# Fitting a nanobody to a cold shock domain

An exposed protein surface asks two things of a binder: cover the greasy groups, and compensate the polar ones for the water they lose. Our site, on a cold shock domain-containing protein from Limosilactobacillus, poses both problems. Its strands display aromatic and aliphatic side chains, while the neighbouring loops carry charges of both signs.

The target sequence: MLTGTVKQYDQQKGWGFISIPHEPAVYVHARGIMPYDRHELRSGDRVSLVVIQGKRGPQAARVKIIR

The starting nanobody (VHH): EVQLVESGGGLVQPGGSLRLSCAASGFTFDGYYMYWVRQAPGKGLEWVATIWARLTKTYYVDSVKGRFTISRDNAKKSLYLQMNSLRAEDTAVYYCARSGNSDDDSSPHGYYIDYRGQGTLVTVSS

Predicted structure:
Amino acid sequence: MLTGTVKQYDQQKGWGFISIPHEPAVYVHARGIMPYDRHELRSGDRVSLVVIQGKRGPQAARVKIIR
Amino acid sequence: EVQLVESGGGLVQPGGSLRLSCAASGFTFDGYYMYWVRQAPGKGLEWVATIWARLTKTYYVDSVKGRFTISRDNAKKSLYLQMNSLRAEDTAVYYCARSGNSDDDSSPHGYYIDYRGQGTLVTVSS
Repeated sequence: MLTGTVKQYDQQKGWGFISIPHEPAVYVHARGIMPYDRHELRSGDRVSLVVIQGKRGPQAARVKIIR
Repeated sequence: EVQLVESGGGLVQPGGSLRLSCAASGFTFDGYYMYWVRQAPGKGLEWVATIWARLTKTYYVDSVKGRFTISRDNAKKSLYLQMNSLRAEDTAVYYCARSGNSDDDSSPHGYYIDYRGQGTLVTVSS
């Protein structure tokens, strides 16, 4: 389980990127965000996440906003 | 400008080992996820392994788990693949590949391979 910061997330397109310290930003799709937080995710939010290997590289999963 | 040069391929018997190397130049190596991919004769590209830029996280396709180890040396701008317990099915041209820029805002472009080397042939045969 990692901690990151939402770099950008486009609610209409359903995808964005999460910054992880010392690493390239990680792609996130709406499917990777926990349902409760999916419509609340905004740039600057702190999140917990895991990273899985998607077909095109690392991808965020089980993303939750840290309050 | 971006160059990735693979080496270390060759002919090896089943059960044998090889270590592949990739020399990188022309970019900030420690800012990118790096991959090994391979292409068997008559087949498409298959992703083999991923390594993170600075954190020690690695991912493997199931068929190579426990046999292959990806590693990198950011000071030497080098990527490696240690291949043990080789099988005939591992025969392929192996490519060192760089991820697309993770700062891109387009989903189709953010996690694809934007550069790869010429490849190094690994043949596993009796």

All structures and outcomes here come from computation, and no affinity has been measured. Numbering runs sequentially along each chain and follows no antibody scheme.

At the start, the binder's CDR2 loop hydrogen bonds to the target's Glu23, CDR1 rests on target Pro24 and Pro58, and CDR3 reaches target Tyr27 and Arg56. In each trial, a script mutates the template, meaning the best binder so far.

## Trial 1: Tyr112Arg

Predicted binding strength for the Tyr112Arg variant is about level with the template's. This CDR3 tyrosine only grazes the target's Arg56. Arginine also brushes target Tyr27 and Pro58 but makes no firm contact, which may be why the swap matters little. Tyr112 stays.

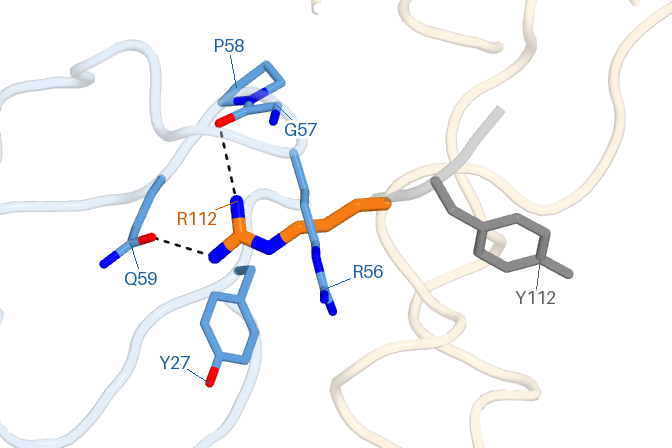
Tyr112Arg, with the old side chain in gray, the new one in orange, and target residues including Tyr27, Arg56 and Pro58 in blue. Throughout, dashed lines are the polar contacts of just the one model drawn; the description keeps to bonds found in a majority of the models.

## Trial 2: Trp52Leu and Ser102Tyr

Trp52Leu with Ser102Tyr leaves the binder's predicted hold tighter. In CDR2, tryptophan covers the target's Leu2, Ile20, Glu23 and Val51, whereas the smaller leucine sits against target Val51 and Pro58. Binder Leu55 picks up target Leu2.

In CDR3, position 102 trades a hydrogen bond to the backbone of target Ala25 for packing against target Phe17, and binder Tyr111 loses target Gly57. Covering an exposed ring plausibly helps, but either mutation could drive the gain. Both are carried forward.

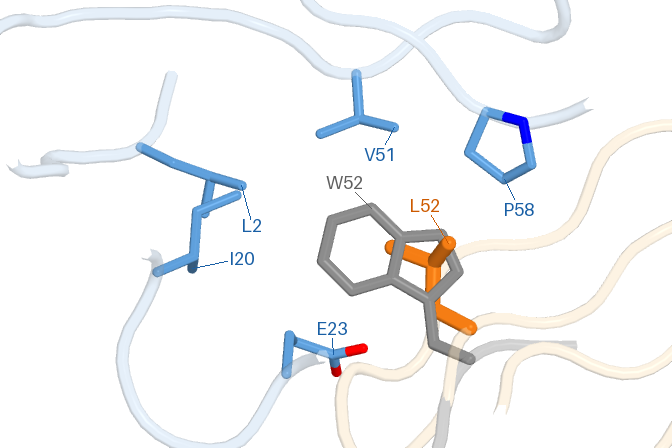
Trp52Leu among the target's Leu2, Ile20, Glu23, Val51 and Pro58.

## Trial 3: Leu52Lys, Ala53Ile and Arg54Gly

The variant with Leu52Lys, Ala53Ile and Arg54Gly is predicted to bind far less strongly. In the template, binder Leu52 meets a nonpolar patch, and the backbones of the next two residues hydrogen bond to target Glu23. The variant yields no reliable binding mode, so we can only suspect that added charge, bulk or flexibility upsets this arrangement. The template stands.

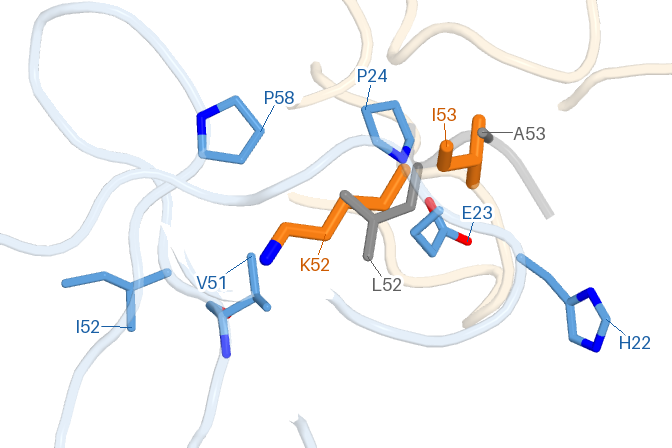
Leu52Lys and Ala53Ile, laid onto the earlier design's pose, near target Glu23, Pro24, Val51 and Pro58.

## Trial 4: Tyr33Trp, Pro108Gly and His109Tyr

With Tyr33Trp, Pro108Gly and His109Tyr, the complex is expected to form more readily. In CDR1, tryptophan keeps tyrosine's contacts with target Pro24 and Pro58, adds target Val26, and hydrogen bonds to target Glu23 instead of the Pro24 backbone. A broad ring with an NH donor seems suited to a nonpolar patch edged by an acid.

In CDR3, glycine gives up proline's packing on target Trp15, and the new tyrosine lightly touches target Tyr27 and Arg56. Binder Ala53 also loses target Pro24. The credit cannot be divided, and all three mutations join the template.

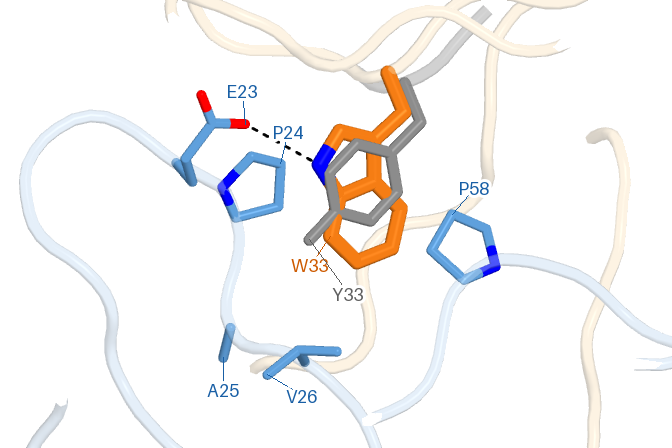
Tyr33Trp beside the target's Glu23, Pro24, Val26 and Pro58.

## Trial 5: Gly31Lys

Computed binding strength for Gly31Lys is roughly unchanged. Glycine and lysine alike only skim the target's Pro24, suggesting that this CDR1 position lies at the rim. The template keeps glycine.

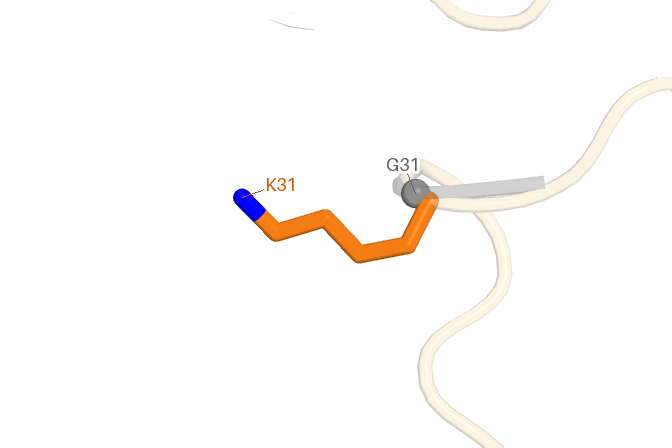
Gly31Lys, with no target residue close enough to be drawn.

## Trial 6: Lys57Leu

Lys57Leu makes the modelled hold on the target far tighter. The CDR2 lysine has no steady partner, and leucine only just reaches the target's Leu2, while binder Leu52 gains packing against target Glu23. Removing a charge near nonpolar residues may help the loop settle, but these small contact changes do not explain so large a gain. Leu57 is carried forward.

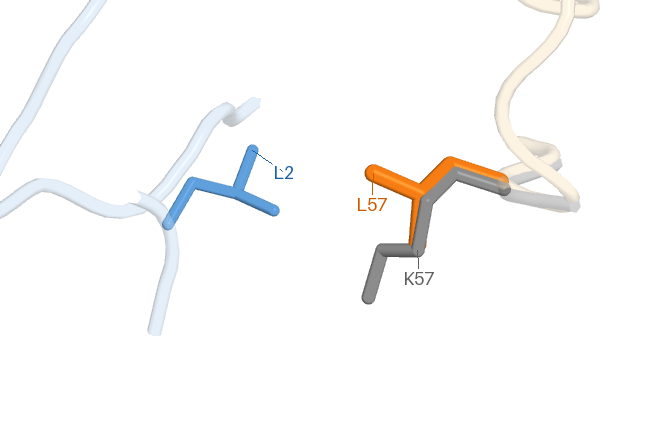
Lys57Leu near the target's Leu2.

## Trial 7: Leu55Phe, Tyr109Arg and Tyr112Val

The variant carrying Leu55Phe, Tyr109Arg and Tyr112Val is expected to bind much less strongly. In the current template, binder Tyr109 lies against target Phe17, Tyr27 and Arg56, and its backbone hydrogen bonds to that arginine. The mutation replaces this with two positive charges side by side.

Phenylalanine at 55 loses leucine's contacts with target Leu2 and Glu23, including a backbone hydrogen bond, while position 112 stays marginal. Either loop could account for the drop, and nothing is kept.

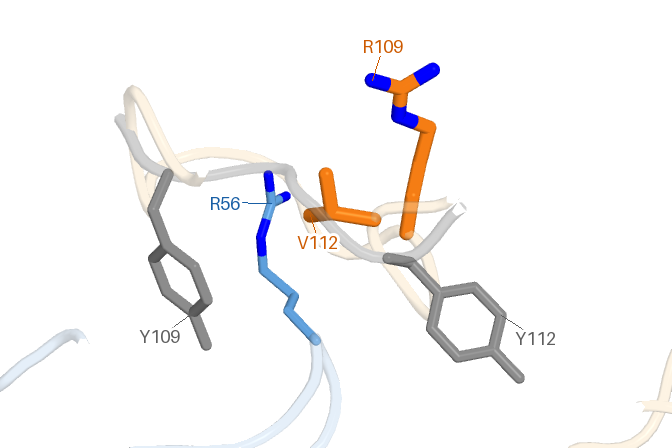
Tyr109Arg and Tyr112Val near target Arg56, with the old binder laid onto the new pose.

## Trial 8: Gly31Tyr and Tyr102Ile

With Gly31Tyr and Tyr102Ile, the modelled complex forms far less readily. Position 31 still only grazes target Pro24. Binder Tyr102 spans target Lys7, Phe17 and Ala25, whereas isoleucine contacts target Pro24 and Ala25, and binder Tyr109 loses its backbone hydrogen bond. Isoleucine's shorter reach is a plausible cause, though it is not tested alone. The template is retained.

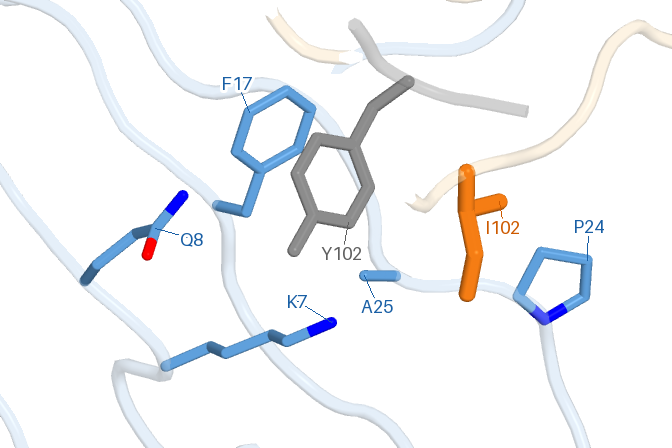
Tyr102Ile with the target's Lys7, Phe17, Pro24 and Ala25.

## Trial 9: Trp33Tyr and Tyr109Arg

Predicted binding strength with Trp33Tyr and Tyr109Arg is far below the template's. Tyrosine at 33 regains its bond to the backbone of target Pro24 but loses target Glu23, Ala25 and Val26. Arginine at 109 presses against the like-charged target Arg56 and no longer covers the target's rings. Both losses probably contribute, and the pair is discarded.

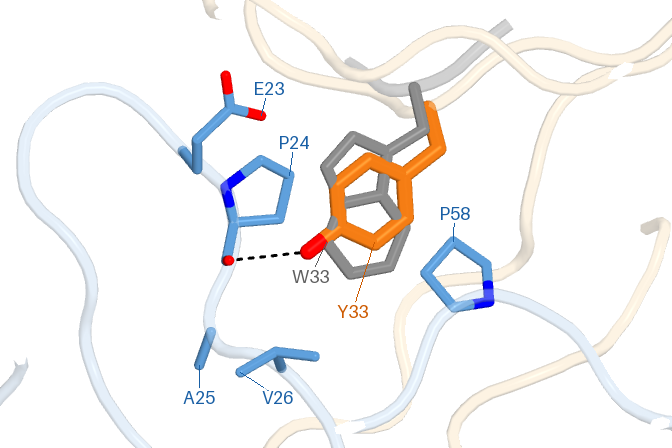
Trp33Tyr beside target Glu23, Pro24, Ala25, Val26 and Pro58.

## Trial 10: Leu52Tyr, Asp105Glu and Tyr109Thr

Leu52Tyr, Asp105Glu and Tyr109Thr leave the predicted hold far looser. In the template, binder Leu52 fits against target Glu23 and Pro58, binder Tyr109 covers the aromatic patch, and binder Asp105 has no steady partner. The variant cannot be placed on the target with confidence, so contacts cannot identify the cause. The template is unchanged.

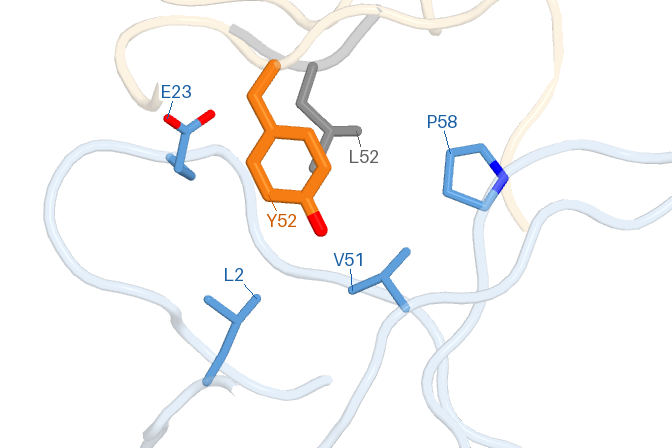
Leu52Tyr with the target's Leu2, Glu23, Val51 and Pro58.

## Trial 11: Leu52Trp, Ser99Gly and Tyr109Arg

The Leu52Trp, Ser99Gly and Tyr109Arg variant is computed to bind far less strongly. Tryptophan recovers its original contacts and binder Trp33 gains target Val51, but binder Thr50 and Leu55 lose target Pro58 and Leu2, respectively. Arginine at 109 retains only target Tyr27, and position 99 has no lasting contact either way. Wider coverage at 52 evidently does not rescue this combination, which is dropped.

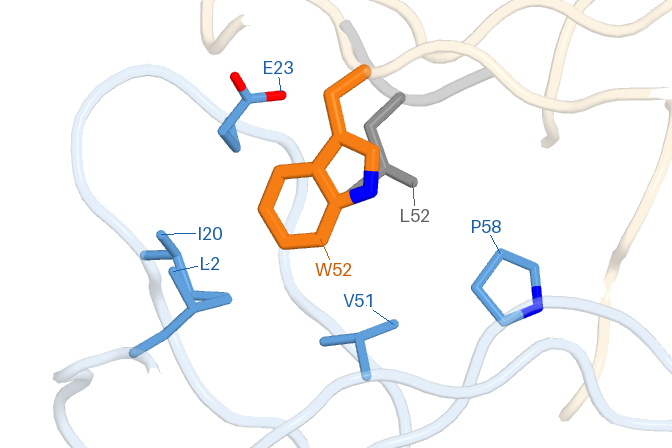
Leu52Trp among target Leu2, Ile20, Glu23, Val51 and Pro58.

## Trial 12: Trp33Tyr, Tyr102Ser and Asp105Ser

After Trp33Tyr, Tyr102Ser and Asp105Ser, the complex is predicted to form much less readily. Position 33 again covers less surface, serine at 102 merely brushes target Phe17, and position 105 remains unengaged. Binder Tyr109 also loses target Tyr27 and its hydrogen bond to target Arg56. As in trial 8, this hints that binder Tyr102 helps position the rest of CDR3. None of these is kept.

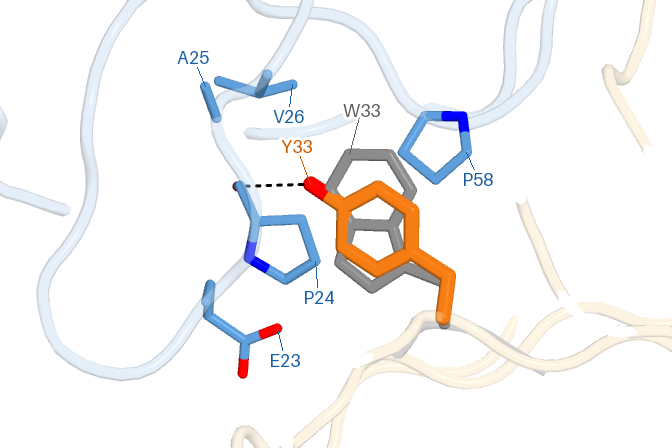
Trp33Tyr near the target's Glu23, Pro24, Val26 and Pro58.

## Trial 13: Tyr32Glu and Tyr112His

Modelled binding strength with Tyr32Glu and Tyr112His falls far below the template's. Position 32 skims target Pro24 before and after, and histidine at 112 gives up only a faint contact with target Arg56. The effect may be indirect, since binder Leu52 loses target Pro58 and binder Tyr109 loses target Tyr27. Both tyrosines stay.

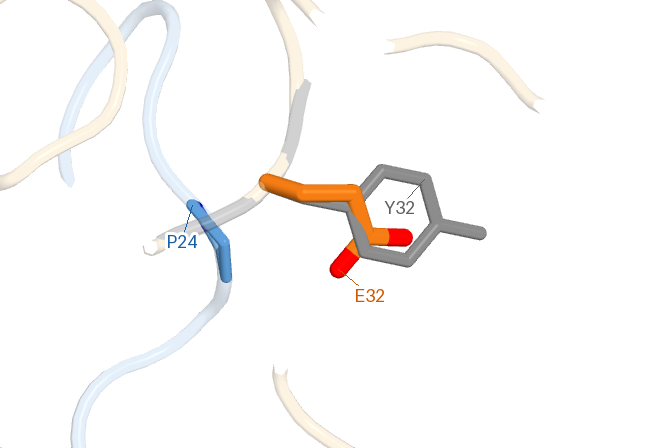
Tyr32Glu near the target's Pro24.

## Trial 14: Tyr59His and Asp103Lys

Tyr59His with Asp103Lys leaves the computed hold much looser. In CDR2, histidine preserves tyrosine's packing on target Val51, Ile52 and Gln53, along with its hydrogen bond to the target backbone. Position 103 has no steady contact in either form. Binder Leu52 and Tyr109 lose packing on target Pro58 and Arg56, respectively, but the mutated residues' own contacts do not explain the drop. The template stands.

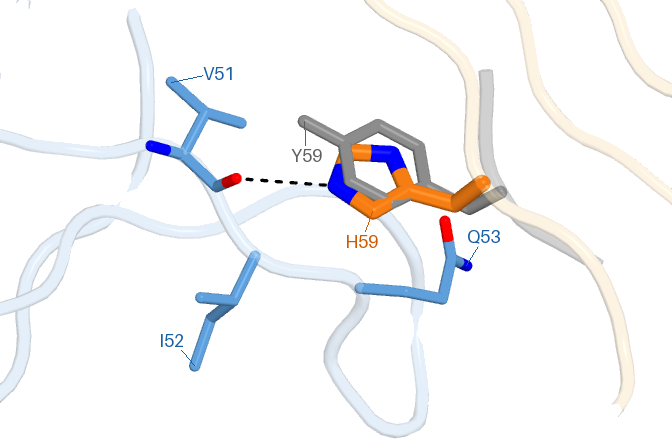
Tyr59His against target Val51, Ile52 and Gln53.

## Trial 15: Asp104Leu, Gly108Leu and Tyr112Asp

The variant with Asp104Leu, Gly108Leu and Tyr112Asp is predicted to bind less strongly. Position 104 stays unengaged, 108 shifts its glancing contact from target Trp15 to target Phe17 and Arg56, and aspartate at 112 only grazes that arginine despite its opposite charge. The leucines may add greasy surface without burying it, though no cause is clear. The mutations are dropped.

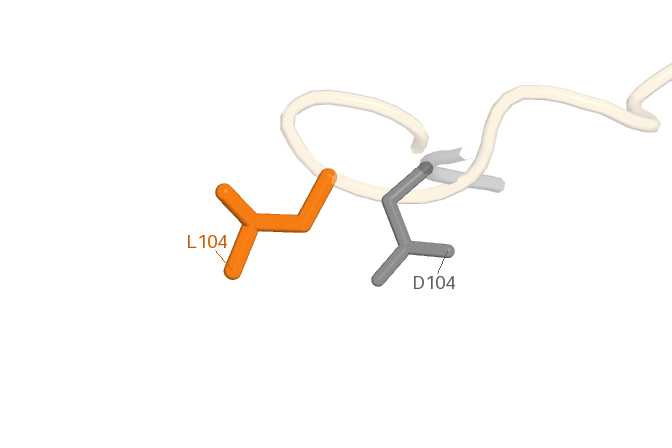
Asp104Leu, with no target residue near enough to be drawn.

## Trial 16: Gly31Lys and Tyr109Arg

With Gly31Lys and Tyr109Arg, the complex is expected to form less readily. Position 31 stays peripheral, and arginine at 109 keeps only faint contact with target Tyr27 and Arg56. New packing by binder Tyr35 on target Gly57 and binder Tyr111 on target Val26 does not compensate. Because Gly31Lys alone is about neutral on an earlier template, losing the tyrosine is the likelier cause. Neither is kept.

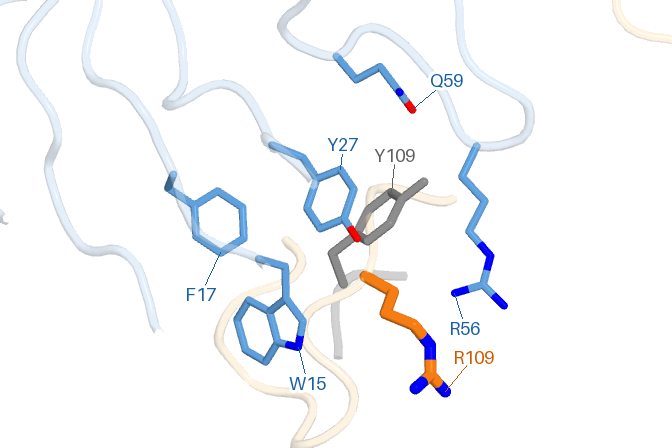
Tyr109Arg among the target's Trp15, Phe17, Tyr27 and Arg56.

## The final design

The best design is the one from trial 6, predicted to bind far more strongly than the start and modelled with a confident interface. It carries Tyr33Trp, Trp52Leu, Lys57Leu, Ser102Tyr, Pro108Gly and His109Tyr.

Its sequence: EVQLVESGGGLVQPGGSLRLSCAASGFTFDGYWMYWVRQAPGKGLEWVATILARLTLTYYVDSVKGRFTISRDNAKKSLYLQMNSLRAEDTAVYYCARSGNYDDDSSGYGYYIDYRGQGTLVTVSS

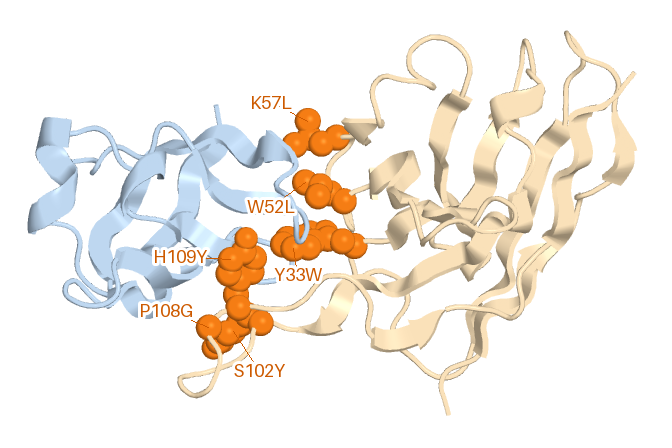
The final complex, with the target in pale blue, the binder in pale orange, and side chains that differ from the start as orange spheres.

## What this target wants

The predictions favor aromatic cover for the target's Phe17, Tyr27 and Arg56, supplied by binder tyrosines 102, 109 and 111. At binder position 33 they favor tryptophan, which spans target Pro24, Ala25, Val26 and Pro58 while hydrogen bonding to target Glu23.

In CDR2, they favor leucines at 52, 55 and 57, with the backbone of 53 to 55 bonded to target Glu23. Only the benefit of Leu57 is shown by a lone mutation, so the other preferences are inferred from combinations. Binder Tyr35, Trp47, Thr50 and Tyr59 complete the interface along target Val51 to Gln53 and Pro58.

The predictions argue against a positive charge at binder position 109, beside target Arg56, against smaller side chains at binder positions 33 and 102, and against bulky or charged ones at 52. They also call for care with residues that hardly meet the target, since changes there can still shift predicted binding a long way.